Mutating a minibinder against a bacterial glutathione S-transferase domain protein

Target, a bacterial glutathione S-transferase domain protein: MKLHWSPKSPFVRKVMVCAHELDIAGQLTLVRSVAAMLKPNPQLMADNPLSKIPTLMLDDGRTLFDSVVICEYLDHLAGGSLFPREGDARWRALRWHALGNGLLDVLILWRNEREREVPLGALQDAFALKTKASLMLLEQEVEMLAKAPLSIGHVAIGCALGYTDYRFASLEWRSRAPQLTHWFAELSKRPSFVATEVAEG

Starting minibinder: SWTRSEIRRLADFLKNVFYDEKDSRIRAAVAALSELASGESDAESTAARLRELIRALGSGDDLSLTARFARAMLEKYLRRIEGR

Computed backbone of the complex, before any changes:
């Protein structure tokens, strides 16, 4: 299988963390693909018209996207349990994934707005409020995260916090979220997170 | 108690979301919630206090984004307390 990939994308990181946790990272052939909001990539668009990474290319010519669909496919392929199959455990994992993935969406949009020639102040204020509220909700729920088995929710939240450190270090979120800080430090020791740390390139 | 636990959760949430907020109405609401969370109160008296804080933040479309969010959070917890 081939994956349109970047060392900088937190959504790509989410797929790679899953692949490492499932012990199937070796089944992925990584294709370095540039995906920029203002610069569609025609080679990537041939496989995904949205010009987004990650995009998974199956050996039979089919493609899968976006990152959550790819993660569930890999989990199913490996017979894993990152996506609980039923009950409250499933809905909790999916809701935590939506929070982490949604926070990543906010941070990507905010980073792109910061880099505009004339950023919109109201838009940046909205991104900042959403980010702070999301982090405080995570702080209030992290005791439940720590008790639950590793899931796609934990992976998405870990990628979101890692991206926050990478692009939004000035938020200094740890002082207001001591329990989340401890949880993330422990999560970050996992080989899957060590192997997938965000890098320039 | 359940009511005290919910008020503490709300107070901590708003305090940390609005740590750099300059709107005096929001700051007053956060301070009042912190005081309420440290005391003993039944569900009825807590609901009455939340209604007062909601009124103090104001209403309508002229509220700032942060004031509207603070009000919405107070209303949410009021409903949870009243439904218990």
């Amino acid at each position: 299988m081939k994956l349109h990939w970047s060392p900088k994308s937190p959504f790509v990181r989410k797929v790679m963390v899953c692949a490492h946790e499932l012990d199937i990272a070796g089944q992925l052939t990584l294709v370095r693909s540039v995906a920029a909001m203002l610069k569609p990539n025609p080679q990537l668009m041939a496989d995904n018209p949205l010009s987004k990474i990650p995009t998974l290319m199956l050996d039979d010519g089919r493609t899968l996207f976006d990152s959550v669909v790819i993660c569930e496919y890999l989990d199913h392929l490996a017979g894993g349990s990152l996506f609980p199959r039923e009950g409250d455990a499933r809905w909790r994992a999916l809701r935590w994934h939506a929070l982490g993935n949604g926070l990543l969406d906010v941070l990507i949009l905010w980073r792109n707005e910061r880099e505009r020639e004339v950023p919109l102040g109201a838009l940046q204020d909205a991104f900042a409020l959403k980010t702070k509220a999301s982090l405080m909700l995570l702080e209030q729920e992290v005791e439940m995260l720590a008790k639950a088995p590793l899931s796609i929710g934990h992976v998405a939240i870990g990628c979101a916090l890692g991206y926050t450190d990478y692009r939004f270090a000035s938020l200094e979120w740890r002082s207001r979220a001591p329990q989340l800080t401890h949880w993330f430090a422990e999560l970050s020791k996992r080989p899957s997170f060590v192997a997938t740390e965000v890098a320039e390139g | 108690s359940w009511t005290r636990s919910e008020i503490r959760r709300l107070a901590d949430f708003l305090k940390n979301v609005f740590y750099d907020e300059k709107d005096s109405r929001i700051r007053a609401a956060v301070a009042a919630l912190s005081e309420l969370a440290s005391g003993e109160s039944d569900a009825e008296s807590t609901a009455a206090r939340l209604r007062e804080l909601i009124r103090a933040l104001g209403s309508g479309d002229d509220l700032s984004l942060t004031a509207r969010f603070a009000r919405a959070m107070l209303e949410k917890y009021l409903r949870r307390i009243e439904g218990r």

Binding was never measured, and every structure and outcome below is a computed prediction.

The first mutant changed F to N at position 13, in the binder's first helix, and ranked far lower than the starting design. F13 had lain against the target's A133, M136, L137 and Q140, a mostly nonpolar stretch of helix. With asparagine, the complex could not be modelled reliably. A small polar amide was probably a poor substitute for a ring covering that surface.

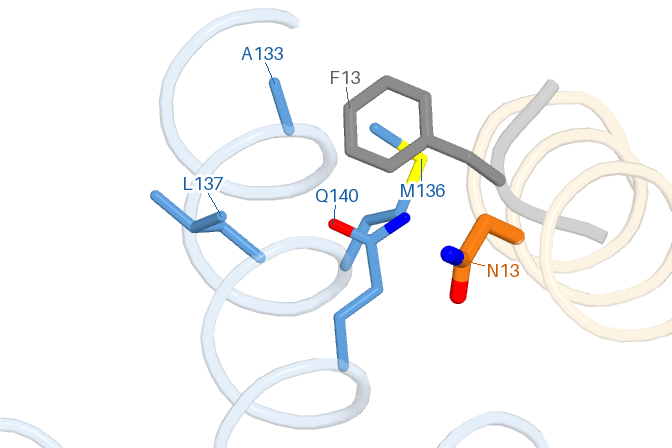
F to N at binder position 13 beside A133, M136, L137 and Q140, with the old side chain gray, the new one orange and target residues blue. Here and below, any dashes link polar atoms that lie close in one sampled model; the discussion ignores those that don't recur across predictions.

Changing F to E at position 13 also ranked far below the start, and again no dependable binding arrangement emerged. Glutamate is costly to bury without a partner for its charge, and none of the target residues that F13 had touched was positive.

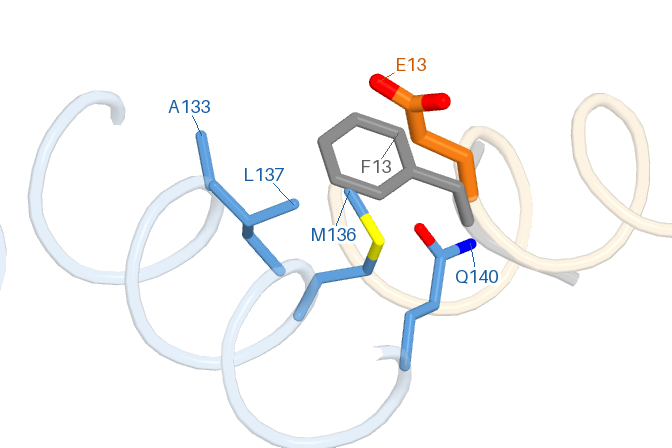
F to E at position 13, with the target's A133, M136, L137 and Q140.

A mutant with Y to R at position 77, in the binder's fourth helix, ranked higher and became the working design. Neither side chain touched the target consistently. Elsewhere, the binder's Y19 gained a contact with the target's K132. Any benefit was presumably indirect, since the contacts at position 77 did not explain it.

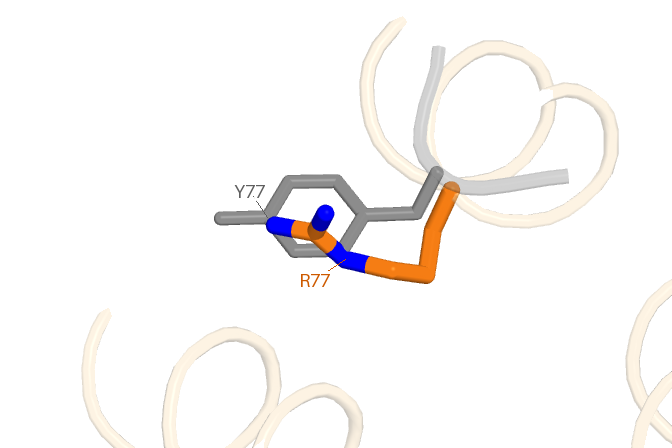
Y to R at position 77, with no target residue near enough to draw.

With F to Q at position 69, also in the fourth helix, the design ranked far lower. F69 had rested on the target's L129 and A133, whereas the glutamine mutant yielded no trustworthy model of the complex. These nonpolar target side chains offer an amide no hydrogen bonds, so they likely needed a hydrophobic partner.

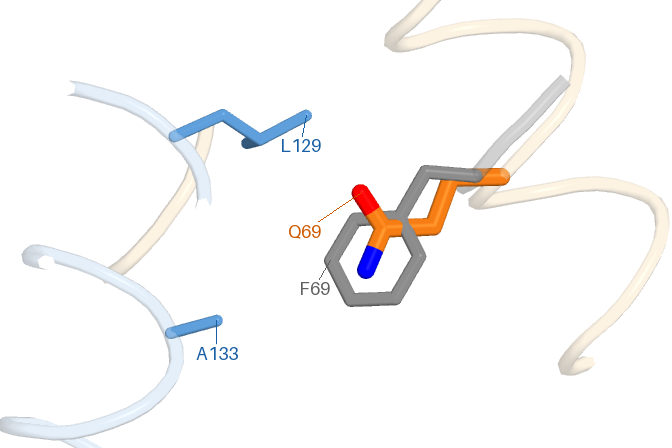
F to Q at position 69, with the target's L129 and A133.

The mutation N to Y at position 16, in the first helix, ranked well below the working design. N16 had touched the target's M136 and R176, and tyrosine reached K132 and L135 as well. The binder's V17 gained a backbone hydrogen bond with K132 but lost M136, while Y19 came away from K132. The bulky ring seemed to win its extra contacts by displacing its neighbors.

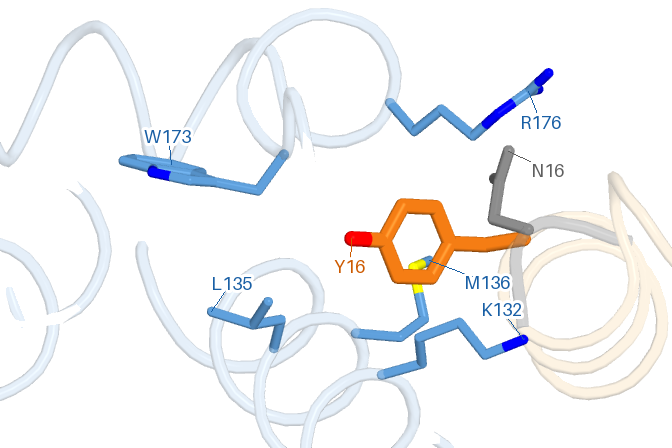
N to Y at position 16, with the target's K132, L135, M136, W173 and R176.

Next came F to Y at position 13, which ranked higher and was carried forward alongside R77. Tyrosine kept the ring's contacts with the target's A133, M136, L137 and Q140 and added a hydrogen bond to the backbone of A133. The gain plausibly came from giving the new hydroxyl a partner without sacrificing any aromatic packing.

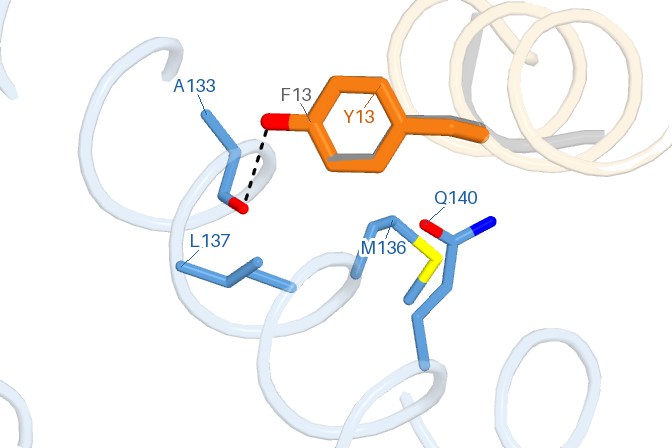
F to Y at position 13, with the target's A133, M136, L137 and Q140.

The mutant carrying F to W at position 69 fell far down the ranking. Tryptophan lay against the target's L129 and A133 just as phenylalanine had, so the contacts alone did not account for the drop. Taken with the glutamine mutant, it suggested that this site needed both nonpolar character and a ring of suitable size.

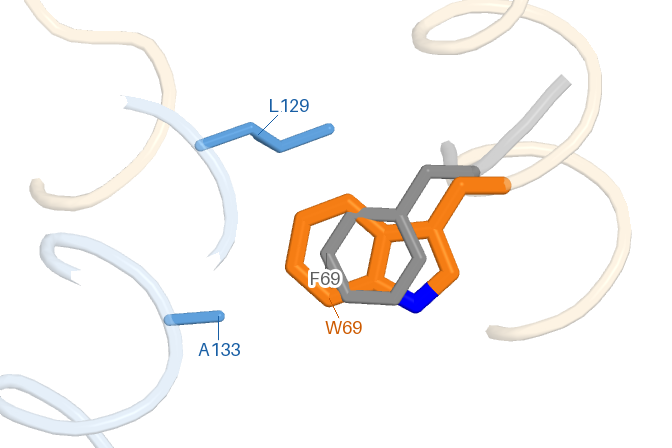
F to W at position 69, with the target's L129 and A133.

Replacing V with A at position 17, in the first helix, gave a much lower rank. Valine had touched the target's K132 and M136, but alanine reached only M136. The binder's F18 picked up a contact with the target's L129, which did not rescue the design. A lone methyl group probably left too little to pack against the lysine's hydrocarbon stem.

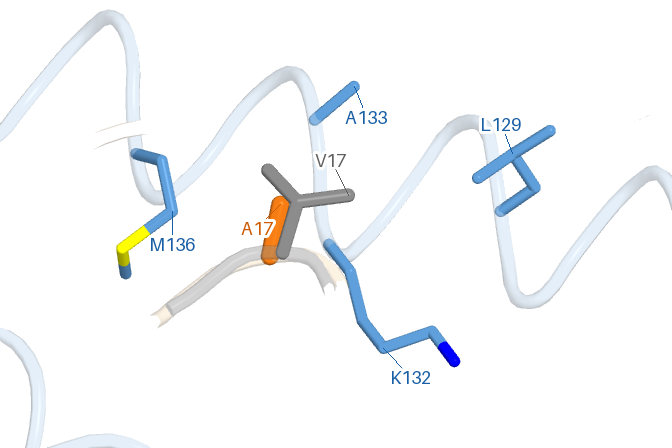
V to A at position 17, with the target's L129, K132, A133 and M136.

For L to M at position 65, in the fourth helix, the rank was essentially unchanged, and leucine was kept. In the working design L65 touched the target's L129, while the longer methionine also reached D125 and A126. The wider reach brought no clear advantage, perhaps because either hydrophobic side chain covered L129 adequately.

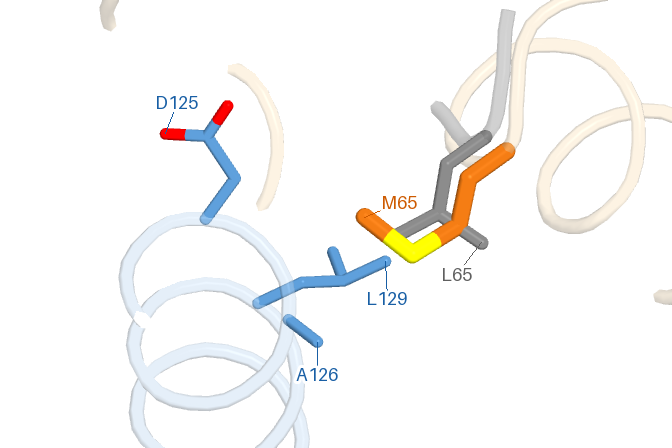
L to M at position 65, with the target's D125, A126 and L129.

Y to D at position 19, in the loop after the first helix, ranked far lower. Y19 had lain against the target's K132 and R176. Aspartate stayed against R176 and formed a salt bridge with it, but did not touch K132, and the binder's V17 lost K132 too. The charge pair apparently could not replace a broad ring spanning the two long side chains.

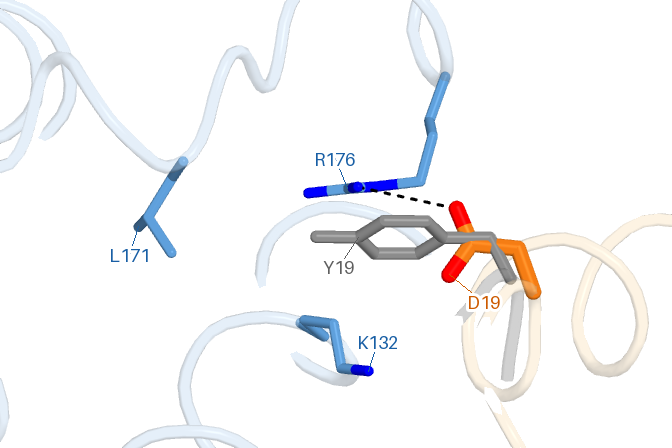
Y to D at position 19, with the target's K132, L171 and R176.

When Y was changed to R at position 13, the design ranked far lower. Tyrosine had supplied packing around the target's M136 and L137 and the hydrogen bond to A133, while arginine left the binder without a reliable predicted placement. A long side chain able to donate hydrogen bonds was not enough, probably because its charge and flexibility suited this nonpolar patch poorly.

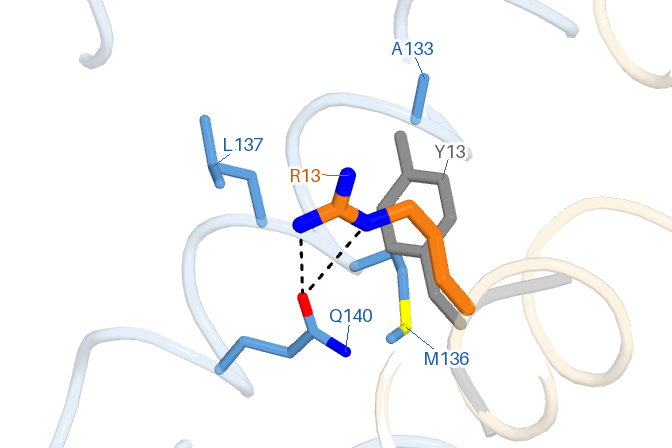
Y to R at position 13, with the target's A133, M136, L137 and Q140.

The mutant with N to Q at position 16 placed far below the working design. Both amides touched the target's M136 and R176, so the contacts offered no explanation. Glutamine is only a methylene group longer, and together with the tyrosine mutant this hinted that there was little spare room here.

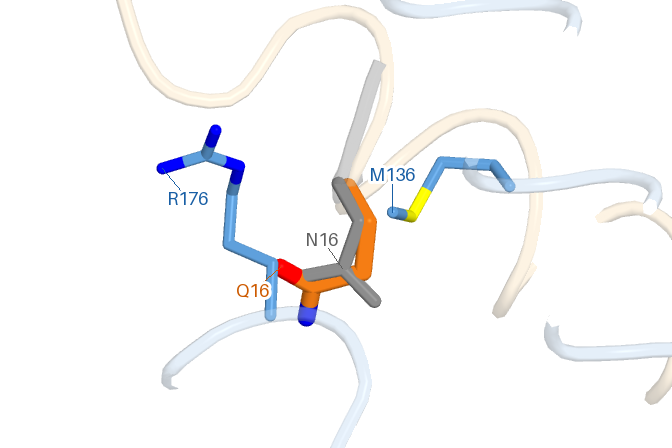
N to Q at position 16, with the target's M136 and R176.

After V to L at position 17, the rank was much lower. Leucine kept valine's contact with the target's K132 but lost M136. The binder's Y19 also left K132, and the salt bridge from the binder's D20 to that lysine broke. With alanine and leucine both faring badly, valine's compact, branched shape appeared to fit the space while letting the nearby loop settle against K132.

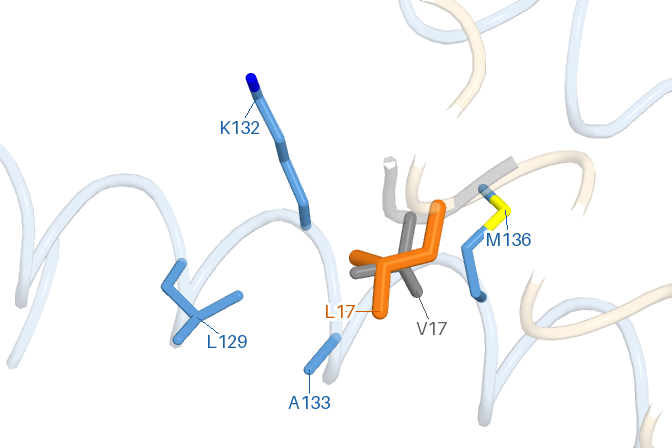
V to L at position 17, with the target's L129, K132, A133 and M136.

The mutation N to G at position 16 ranked higher and joined Y13 and R77 in the working design. Asparagine had pressed against the target's M136 and R176, which glycine only grazed. Glycine usually destabilizes a helix, but here removing the side chain may have relieved crowding. That reading also fitted the poor showing of the larger glutamine and tyrosine.

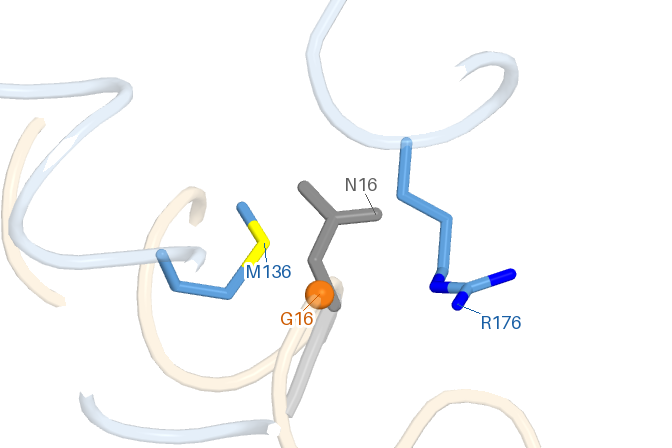
N to G at position 16, with the target's M136 and R176.

Y to D at position 19, now made with G16 present, ranked lower than the working design. Aspartate again formed a salt bridge with the target's R176, and tyrosine's packing against K132 and R176 was lost. This time the binder's V17 kept its contact with K132, which may be why the penalty was milder than before.

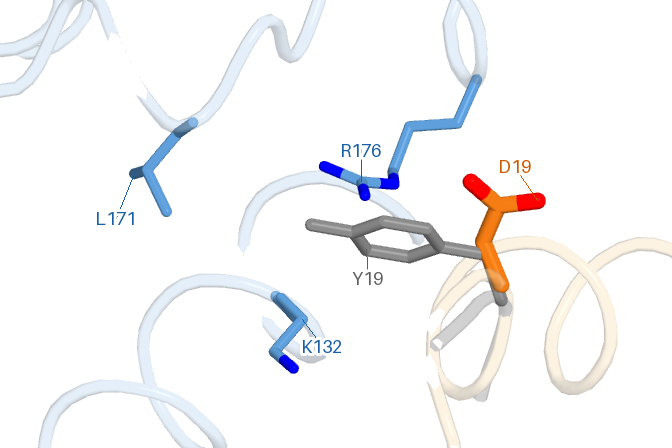
Y to D at position 19 in the design containing G16, with the target's K132, L171 and R176.

A change of Y to E at position 13 ranked far lower. Glutamate only brushed the target's M136 and Q140, giving up the packing on A133 and L137 and the hydrogen bond to A133. The binder's V17 also lost K132, suggesting that the ring had helped seat the rest of the first helix.

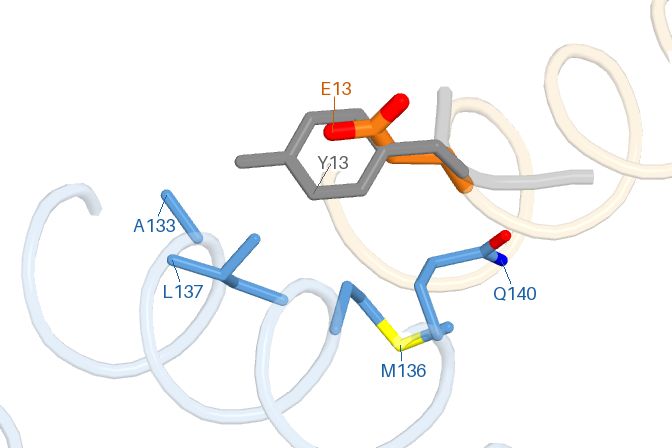
Y to E at position 13, with the target's A133, M136, L137 and Q140.

Y to N at position 13 likewise ranked far below the working design. In place of tyrosine's packing and hydrogen bond, asparagine made only glancing contact with the target's M136 and Q140, and the binder's V17 again lost K132. Since a neutral amide behaved like glutamate, the missing ring was a likelier cause than charge alone.

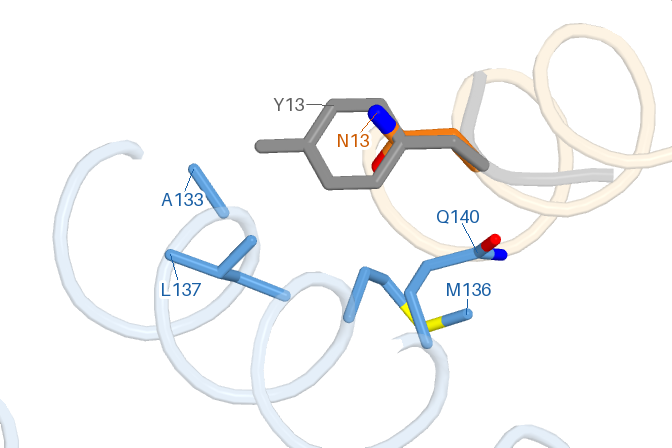
Y to N at position 13, with the target's A133, M136, L137 and Q140.

The best design overall carried F to Y at position 13, N to G at position 16 and Y to R at position 77. It ranked far higher than the start, and its interface was predicted with confidence.

Final minibinder: SWTRSEIRRLADYLKGVFYDEKDSRIRAAVAALSELASGESDAESTAARLRELIRALGSGDDLSLTARFARAMLEKRLRRIEGR

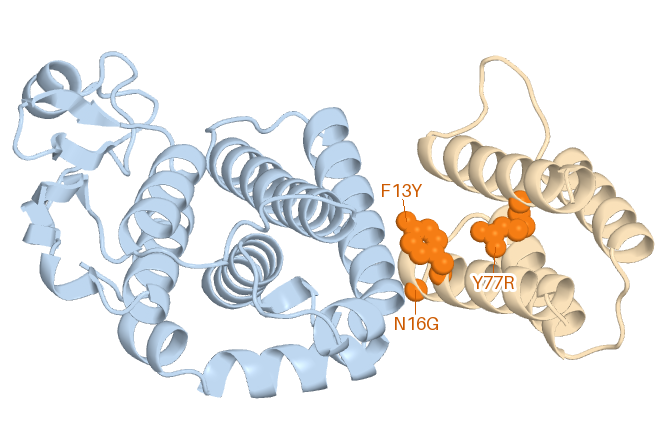
The whole final complex, with the target pale blue, the binder pale orange and the side chains that differ from the start as orange spheres.

The predictions favored a binder that covered the target's helical surface from A126 to Q140 with closely fitted, largely nonpolar side chains. Binder position 13 needed an aromatic ring over A133, M136, L137 and Q140, preferably tyrosine with its hydrogen bond to the A133 backbone. Position 17 favored valine against K132 and M136, position 69 phenylalanine against L129 and A133, and position 19 tyrosine across K132 and R176. Position 16 did best with no side chain, while position 65 accepted leucine or methionine. Arginine was preferred to tyrosine at position 77, away from the interface. The binder's D20 salt bridge to K132, R9 backbone hydrogen bond with Q140 and T66 contact with L129 completed the modelled interface, though those positions were never mutated.

The predictions counted against replacing the rings at positions 13, 19 and 69 with nonaromatic polar or charged residues, enlarging positions 16 or 69, and making position 17 either smaller or larger. Extra contacts or a new salt bridge did not raise the rank when they came at the expense of existing packing.